A tyrosine on a loop, next to helices rich in charged side chains, marks this site on the co-chaperone DjlA N-terminal domain-containing protein from Alteromonadaceae.

Target sequence: MLKSILQFFSASPKDEPAPHQLEIATAALLSEVVRADSLSDERELAKLRELIRQNFDLTEEDVENIVRVGEKRSEEAVDLVQFTKALNKGMSAQGKEQVMKGLWEIAFADSTLSPDEEYIIRKIADLLYIPHSSFIKTKLDAGSA

Starting 68-residue minibinder: MTDRELAKRAVKAYLAGPRAYERVMRELERENPEIAREARAYYEDDDLEDRELFTDMRREYLEELEAQ

A model of the two together, with the target as the first chain:
């Protein structure tokens, strides 16, 4: 649910965070992989939407909003730290592993892993403090599927 | 340079970009071929072996970035 434009005070230390910040950061990271190629592929976008739907308890309206905002945040971002910081704060190690699996599933959605996609996925894994063994295992699992 | 300092250079270069990584790896191959080989294994091979030196230097560097 989007906040009303009539809200004048939402950044107070006492206020709750904006809704879906973790979900939006996740969508932004997934969007980085989609954008690593020069042209978005509908198979990758469909996979991104499905991953958000499957991993969070959301209405279809929220899924569409989160995906749209995440894509915009990814396009506008100068670095990934704002997104990975949100996940490091709000997500368990097991949840971050599921994000890793999702990143690989997007990259393999068209049957071909590009070097630009692999680089960005490794960079995200580093920023999420993902163990090397988990990075490799999730890659190999996705490639064999 | 120590093994730790060389490993941290590789970590920083990888996070900076593919061109920086390539440049630094060529330098490392001349300076310390063993560390360069370990860095390539850490970043480029599909083996499951944890490489504690690089894992430690990654953590150390990321903590420095977060402290700034």
């Amino acid at each position: 649910m989007l906040k009303s434009i009539l809200q004048f005070f939402s950044a107070s230390p006492k206020d709750e965070p904006a809704p879906h910040q973790l979900e939006i950061a996740t969508a932004a990271l997934l969007s980085e992989v989609v954008r690593a190629d020069s042209l978005s592929d509908e198979r990758e976008l469909a996979k991104l939407r499905e991953l958000i739907r499957q991993n969070f308890d959301l209405t279809e309206e929220d899924v569409e909003n989160i995906v749209r905002v995440g894509e915009k945040r990814s396009e506008e971002a100068v670095d990934l730290v704002q997104f990975t910081k949100a996940l490091n704060k709000g997500m368990s190690a097991q949840g971050k592993e599921q994000v890793m699996k999702g990143l690989w599933e997007i990259a393999f959605a068209d049957s071909t892993l590009s070097p630009d996609e692999e680089y960005i996925i490794r960079k995200i894994a580093d920023l999420l403090y993902i163990p090397h063994s988990s990075f490799i295992k999730t890659k190999l699992d996705a490639g064999s599927a | 340079m120590t093994d730790r300092e060389l490993a941290k250079r590789a970590v920083k270069a990888y996070l900076a970009g593919p061109r920086a990584y390539e440049r630094v790896m060529r330098e490392l191959e001349r300076e310390n071929p063993e560390i360069a080989r370990e860095a390539r294994a850490y970043y480029e091979d599909d083996d499951l072996e944890d490489r504690e030196l690089f894992t430690d230097m990654r953590r150390e560097y990321l903590e420095e970035l977060e402290a700034q």

The structures and effects on binding described here are a computer model's estimates, presumably reasonable but not measured. Each design makes one substitution in the parent, the best binder so far.

## Design 1

What does Y43D do in the binder's third helix?

It is predicted to impair binding severely. Binder Tyr43 rests against target Arg122, whereas the aspartate design has no reliably modelled complex. The ring's broad surface probably offers something that an opposite charge alone cannot.

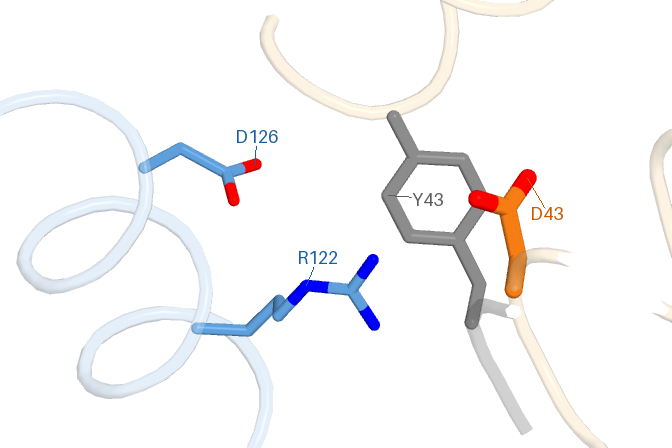
Y43D beside target Arg122 and Asp126, with the old side chain gray, the new one orange and target residues blue. These views use one predicted model apiece and draw its polar contacts as dashes; a bond that most other predictions lack is treated as absent in the text.

## Design 2

How does Y14F, in the first helix, compare?

Predicted affinity is much higher, and this becomes the parent. Binder Phe14 keeps the backbone hydrogen bond to target Tyr119 and the packing against Tyr119 and Arg122, and also reaches Lys123. A ring without a hydroxyl may better suit the hydrocarbon stems of these basic residues.

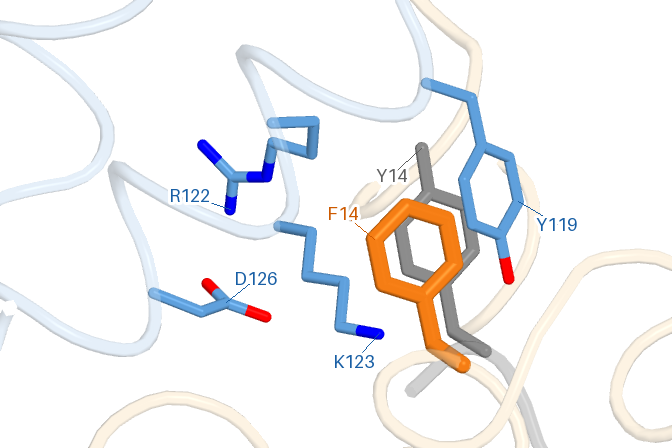
Y14F among target Tyr119, Arg122, Lys123 and Asp126.

## Design 3

What follows from R59M in the fourth helix?

The design is a far poorer predicted binder. Binder Arg59 only grazes target Tyr129, while methionine lies against it, so the contacts do not explain the loss.

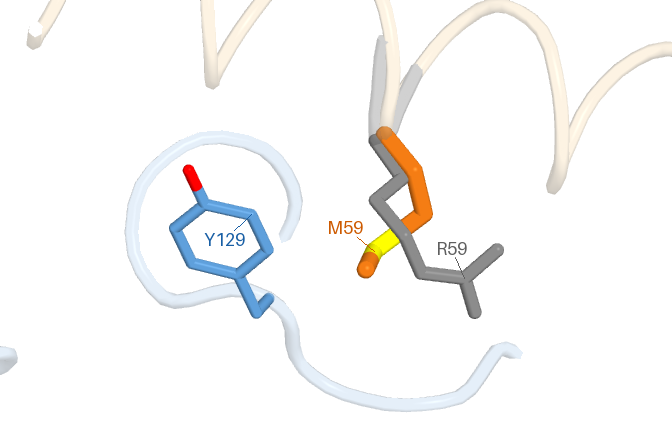
R59M next to target Tyr129.

## Design 4

How does L62F fare in the same helix?

It is expected to reduce affinity greatly. Binder Leu62 sits against target Leu127 and Tyr129; with phenylalanine, the binder's placement becomes uncertain. The ring is probably too bulky for this hydrophobic patch.

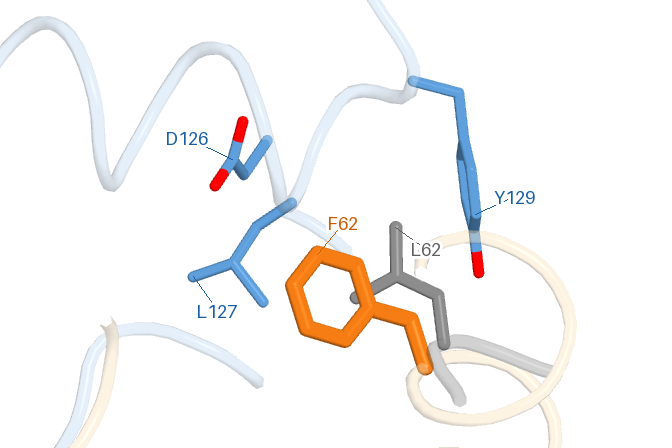
L62F near target Asp126, Leu127 and Tyr129.

## Design 5

What happens with D46L, in the loop after the third helix?

Predicted affinity falls sharply. Binder Asp46 forms a salt bridge with target Lys139, though it also lies near the like-charged Glu118. Leucine yields no dependable complex, suggesting that the bridge outweighs the repulsion.

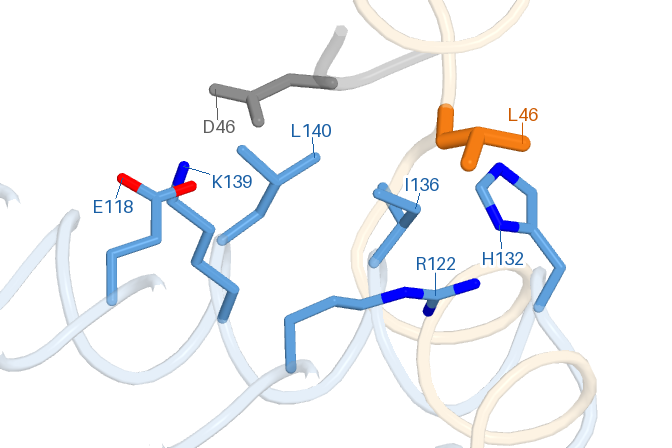
D46L overlaid on the parent's pose, near target Glu118, Ile136 and Lys139.

## Design 6

Does Q68M at the binder's C-terminus make a difference?

Predicted affinity is about the same, and the parent stays. Either side chain merely brushes target Lys85.

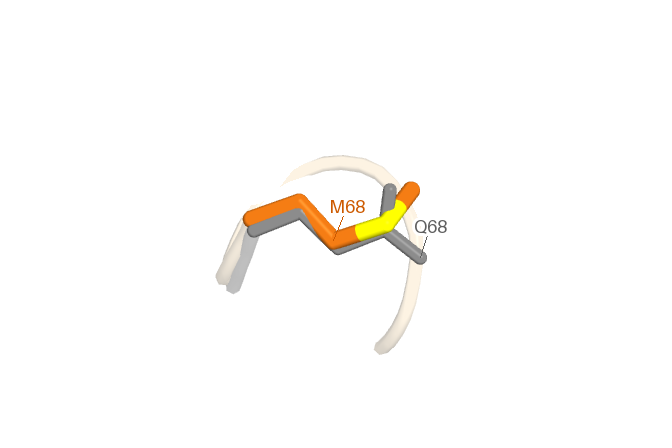
Q68M, with no target residue close enough to draw.

## Design 7

What is the effect of the loop substitution L48P?

It is expected to enhance affinity and is carried forward. Binder Leu48 contacts target Ser133 and Ile136. Proline keeps only Ile136, but binder Asp45 gains a backbone hydrogen bond to target Arg122. Proline restricts the backbone and may favor a loop shape suited to binding.

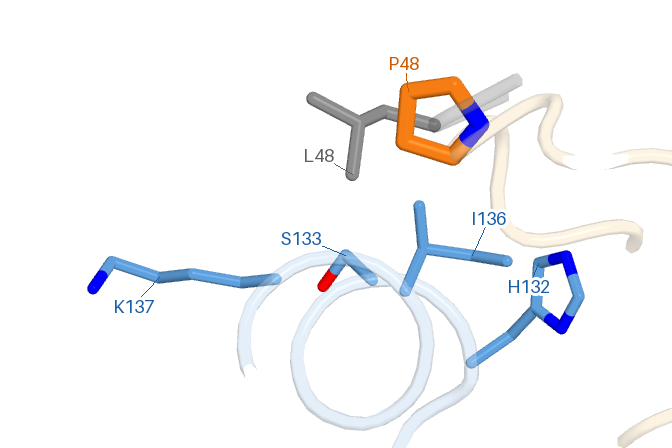
L48P beside target His132, Ser133, Ile136 and Lys137.

## Design 8

And R51P, further along that loop?

Predicted binding is essentially unchanged, so Arg51 stays. Neither residue has a lasting contact with the target. Binder Asp46, Asp50 and Glu66 gain packing against target Ile136, His132 and Lys85, respectively, while binder Asp45 and Asp46 lose polar links to target Arg122. These shifts may cancel.

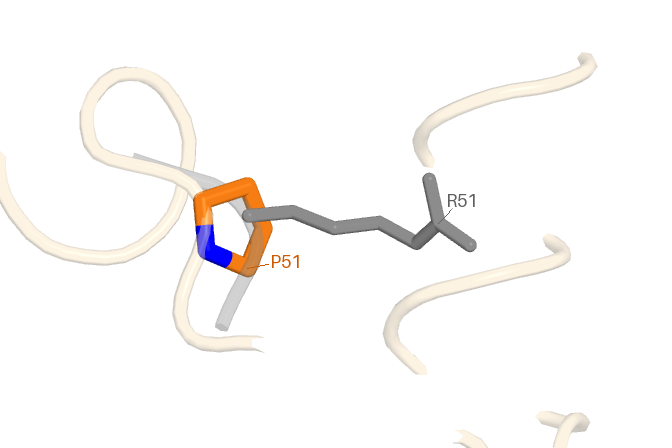
R51P, with no target residue within drawing range.

## Design 9

How does R58K, in the fourth helix, turn out?

This is a much poorer predicted binder. Binder Arg58 forms a salt bridge with target Asp126, packs against Asp126 and Tyr129, and hydrogen-bonds to the backbone of Ile130. Lysine retains only the Asp126 contacts, and binder Phe14 and Leu15 lose some packing too. Charge alone apparently cannot replace arginine's flat, hydrogen-bonding guanidinium group.

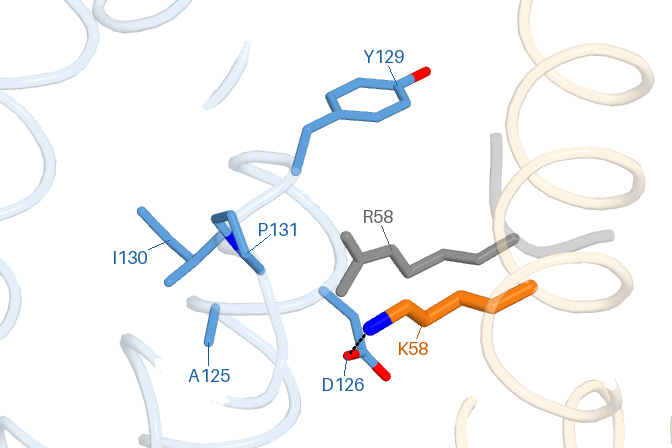
R58K with target Asp126, Tyr129 and Ile130.

## Design 10

What about a hydrophobic residue there, R58I?

Predicted affinity is far lower, and no convincing bound arrangement emerges. Short, branched isoleucine can supply neither the salt bridge to target Asp126 nor the hydrogen bond to Ile130, which likely explains the result.

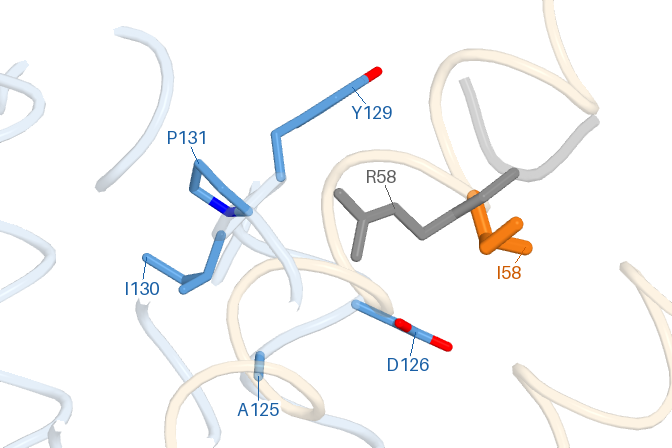
R58I overlaid on the parent's pose, near target Asp126, Tyr129 and Ile130.

## Design 11

What does a smaller side chain, L62V, bring?

It is predicted to improve binding and gives the new parent. Binder Val62 contacts target Leu127 and Tyr129 as leucine does. In addition, binder Arg59 and Glu63 now pack against target Tyr129, and binder Leu65 against target Val81. Less bulk may let the whole helix settle closer, consistent with the result for phenylalanine.

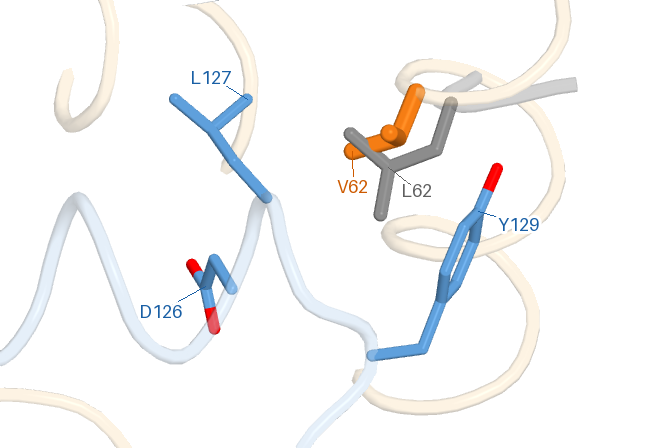
L62V near target Asp126, Leu127 and Tyr129.

## Design 12

Where does the loop substitution D45H rank?

It is about level in predicted affinity and is not kept. In this parent, binder Asp45 only skims target Ile136, while histidine makes a backbone hydrogen bond to target Arg122. Other contacts appear nearby, but binder Glu63 loses its packing against target Tyr129, perhaps offsetting them.

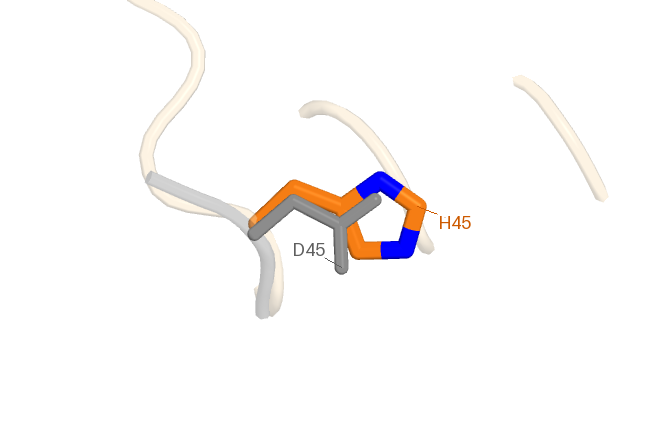
D45H, with no target residue near enough to show.

## Design 13

How does the binder respond to D46F?

The substitution is expected to reduce affinity drastically. Binder Asp46 both packs against and pairs its charge with target Lys139; with phenylalanine, the binder cannot be placed reliably. As with leucine, a hydrophobic group seems no substitute for the salt bridge.

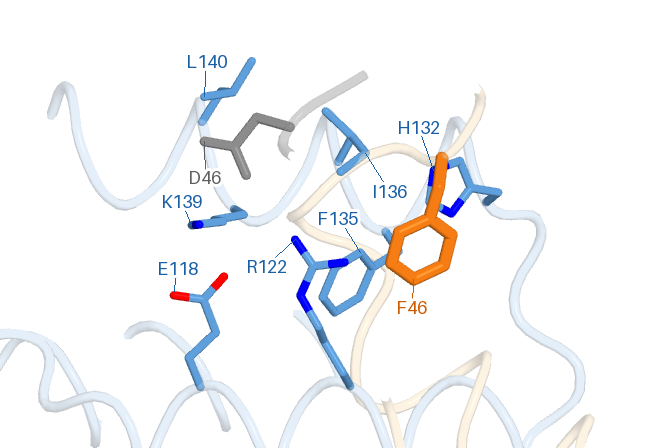
D46F overlaid on the parent's pose, near target Glu118, Ile136 and Lys139.

## Design 14

Does E49M, in the same loop, alter the picture?

Predicted affinity hardly moves, and Glu49 is retained. Both side chains have only a glancing contact with target His132. New packing between binder Tyr43 and target Asp126 brings no evident benefit.

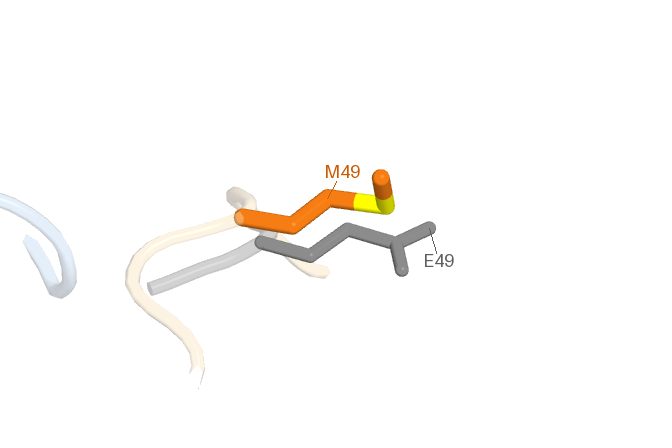
E49M, with no target residue close enough to appear.

## Design 15

What comes of reversing a charge with E66K?

Predicted binding is badly impaired. Binder Glu66, in the fourth helix, hydrogen-bonds to target Asn88 and Tyr129 and packs against Lys85 and Tyr129. Lysine keeps only a backbone hydrogen bond to target Lys85. Its charged amine cannot accept hydrogen bonds and may also be repelled by Lys85.

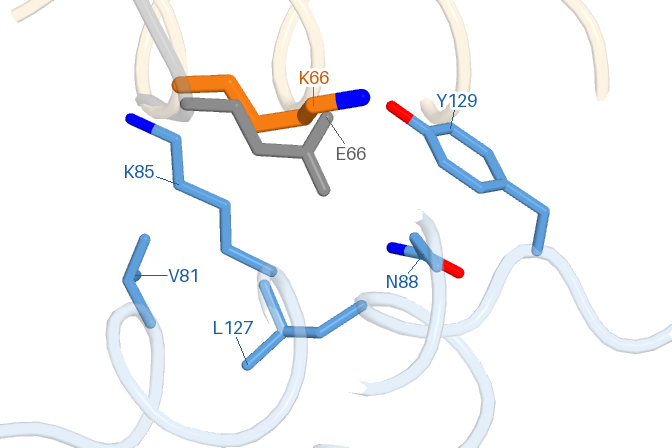
E66K among target Lys85, Asn88 and Tyr129.

## Design 16

How does R59K compare with the parent?

The two are comparable predicted binders, so Arg59 stays. Both side chains lie against target Tyr129. Since methionine also does so in an earlier parent yet fares poorly, positive charge may be what counts here.

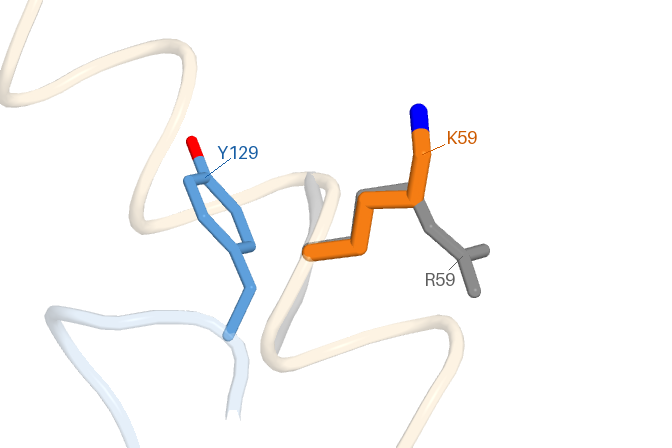
R59K next to target Tyr129.

## Design 17

What does E66L do?

Predicted affinity is much lower. Leucine still touches target Lys85 but loses all of glutamate's hydrogen bonds and its packing against Tyr129. Binder Leu65 also parts from target Val81. Because leucine is neutral, the lost carboxylate contacts look like the common cause for both substitutions at this position.

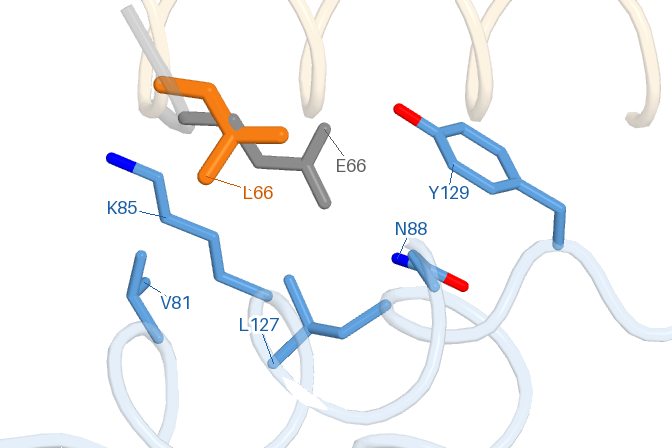
E66L among target Val81, Lys85, Asn88 and Tyr129.

## Design 18

What is the result of the loop substitution D50M?

It gives a poorer predicted binder. Binder Asp50 hydrogen-bonds to the backbone of target Ser133, while methionine finds no consistent partner. Binder Tyr42 also loses its packing against target His132. The short carboxylate probably helps pin the loop to the target.

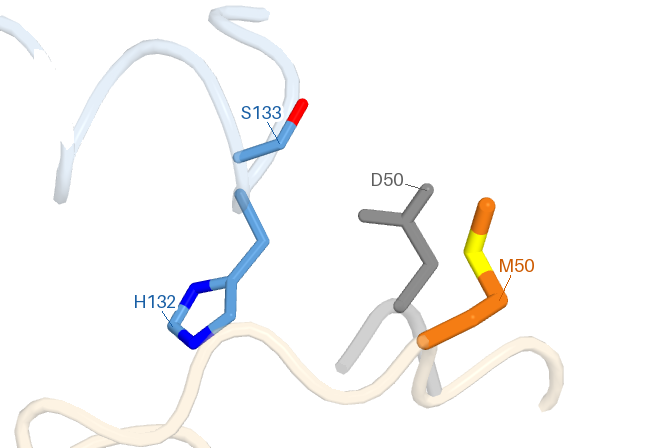
D50M beside target His132 and Ser133.

## Design 19

How does G17Y, between the first two helices, fare?

It is predicted to impair binding greatly. Binder Gly17 makes a backbone hydrogen bond to target Tyr119, and the tyrosine design has no trustworthy docked position. The turn may need glycine's small size or its backbone freedom.

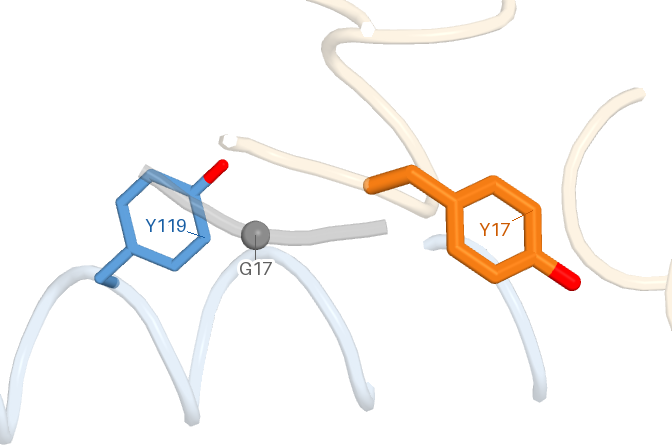
G17Y overlaid on the parent's pose, beside target Tyr119.

## What the predictions favor

The best design comes from Design 11 and combines Y14F, L48P and L62V. It is a far better predicted binder than the start, with a confidently modelled interface.

Its sequence: MTDRELAKRAVKAFLAGPRAYERVMRELERENPEIAREARAYYEDDDPEDRELFTDMRREYVEELEAQ

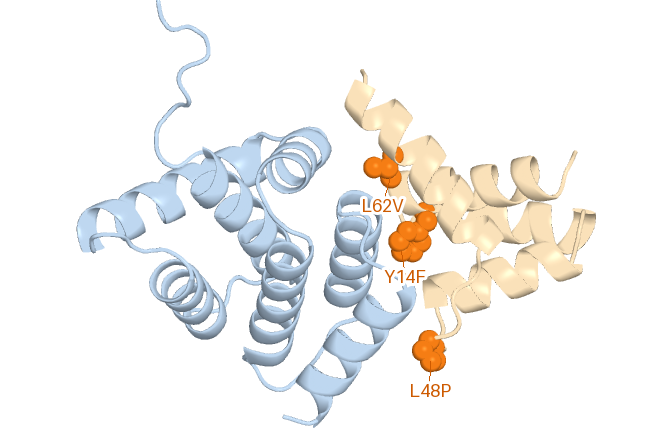
The final complex, with the target pale blue, the binder pale orange and the side chains that differ from the start as orange spheres.

Around target Tyr129, the predictions favor a closely fitting helix with specific polar partners. Binder position 58 needs arginine to reach target Asp126, Tyr129 and Ile130 together, and position 66 needs glutamate for target Lys85, Asn88 and Tyr129. Between them, binder position 62 does best with small, hydrophobic valine, and 59 with arginine or lysine.

Along target Tyr119 to Asp126, they favor phenylalanine at binder position 14, glycine at 17 and tyrosine at 43. In the binder's long loop, they favor Asp46 paired with target Lys139, Pro48 against target Ile136, and Asp50 bonded to the backbone of target Ser133.

The changes to avoid, by these predictions, are added bulk at binder positions 17 and 62, aspartate in place of the ring at 43, hydrophobic replacements at 46, 50, 58, 59 and 66, and lysine at 58 or 66. The substitutions tried at 45, 49, 51 and 68 make little predicted difference.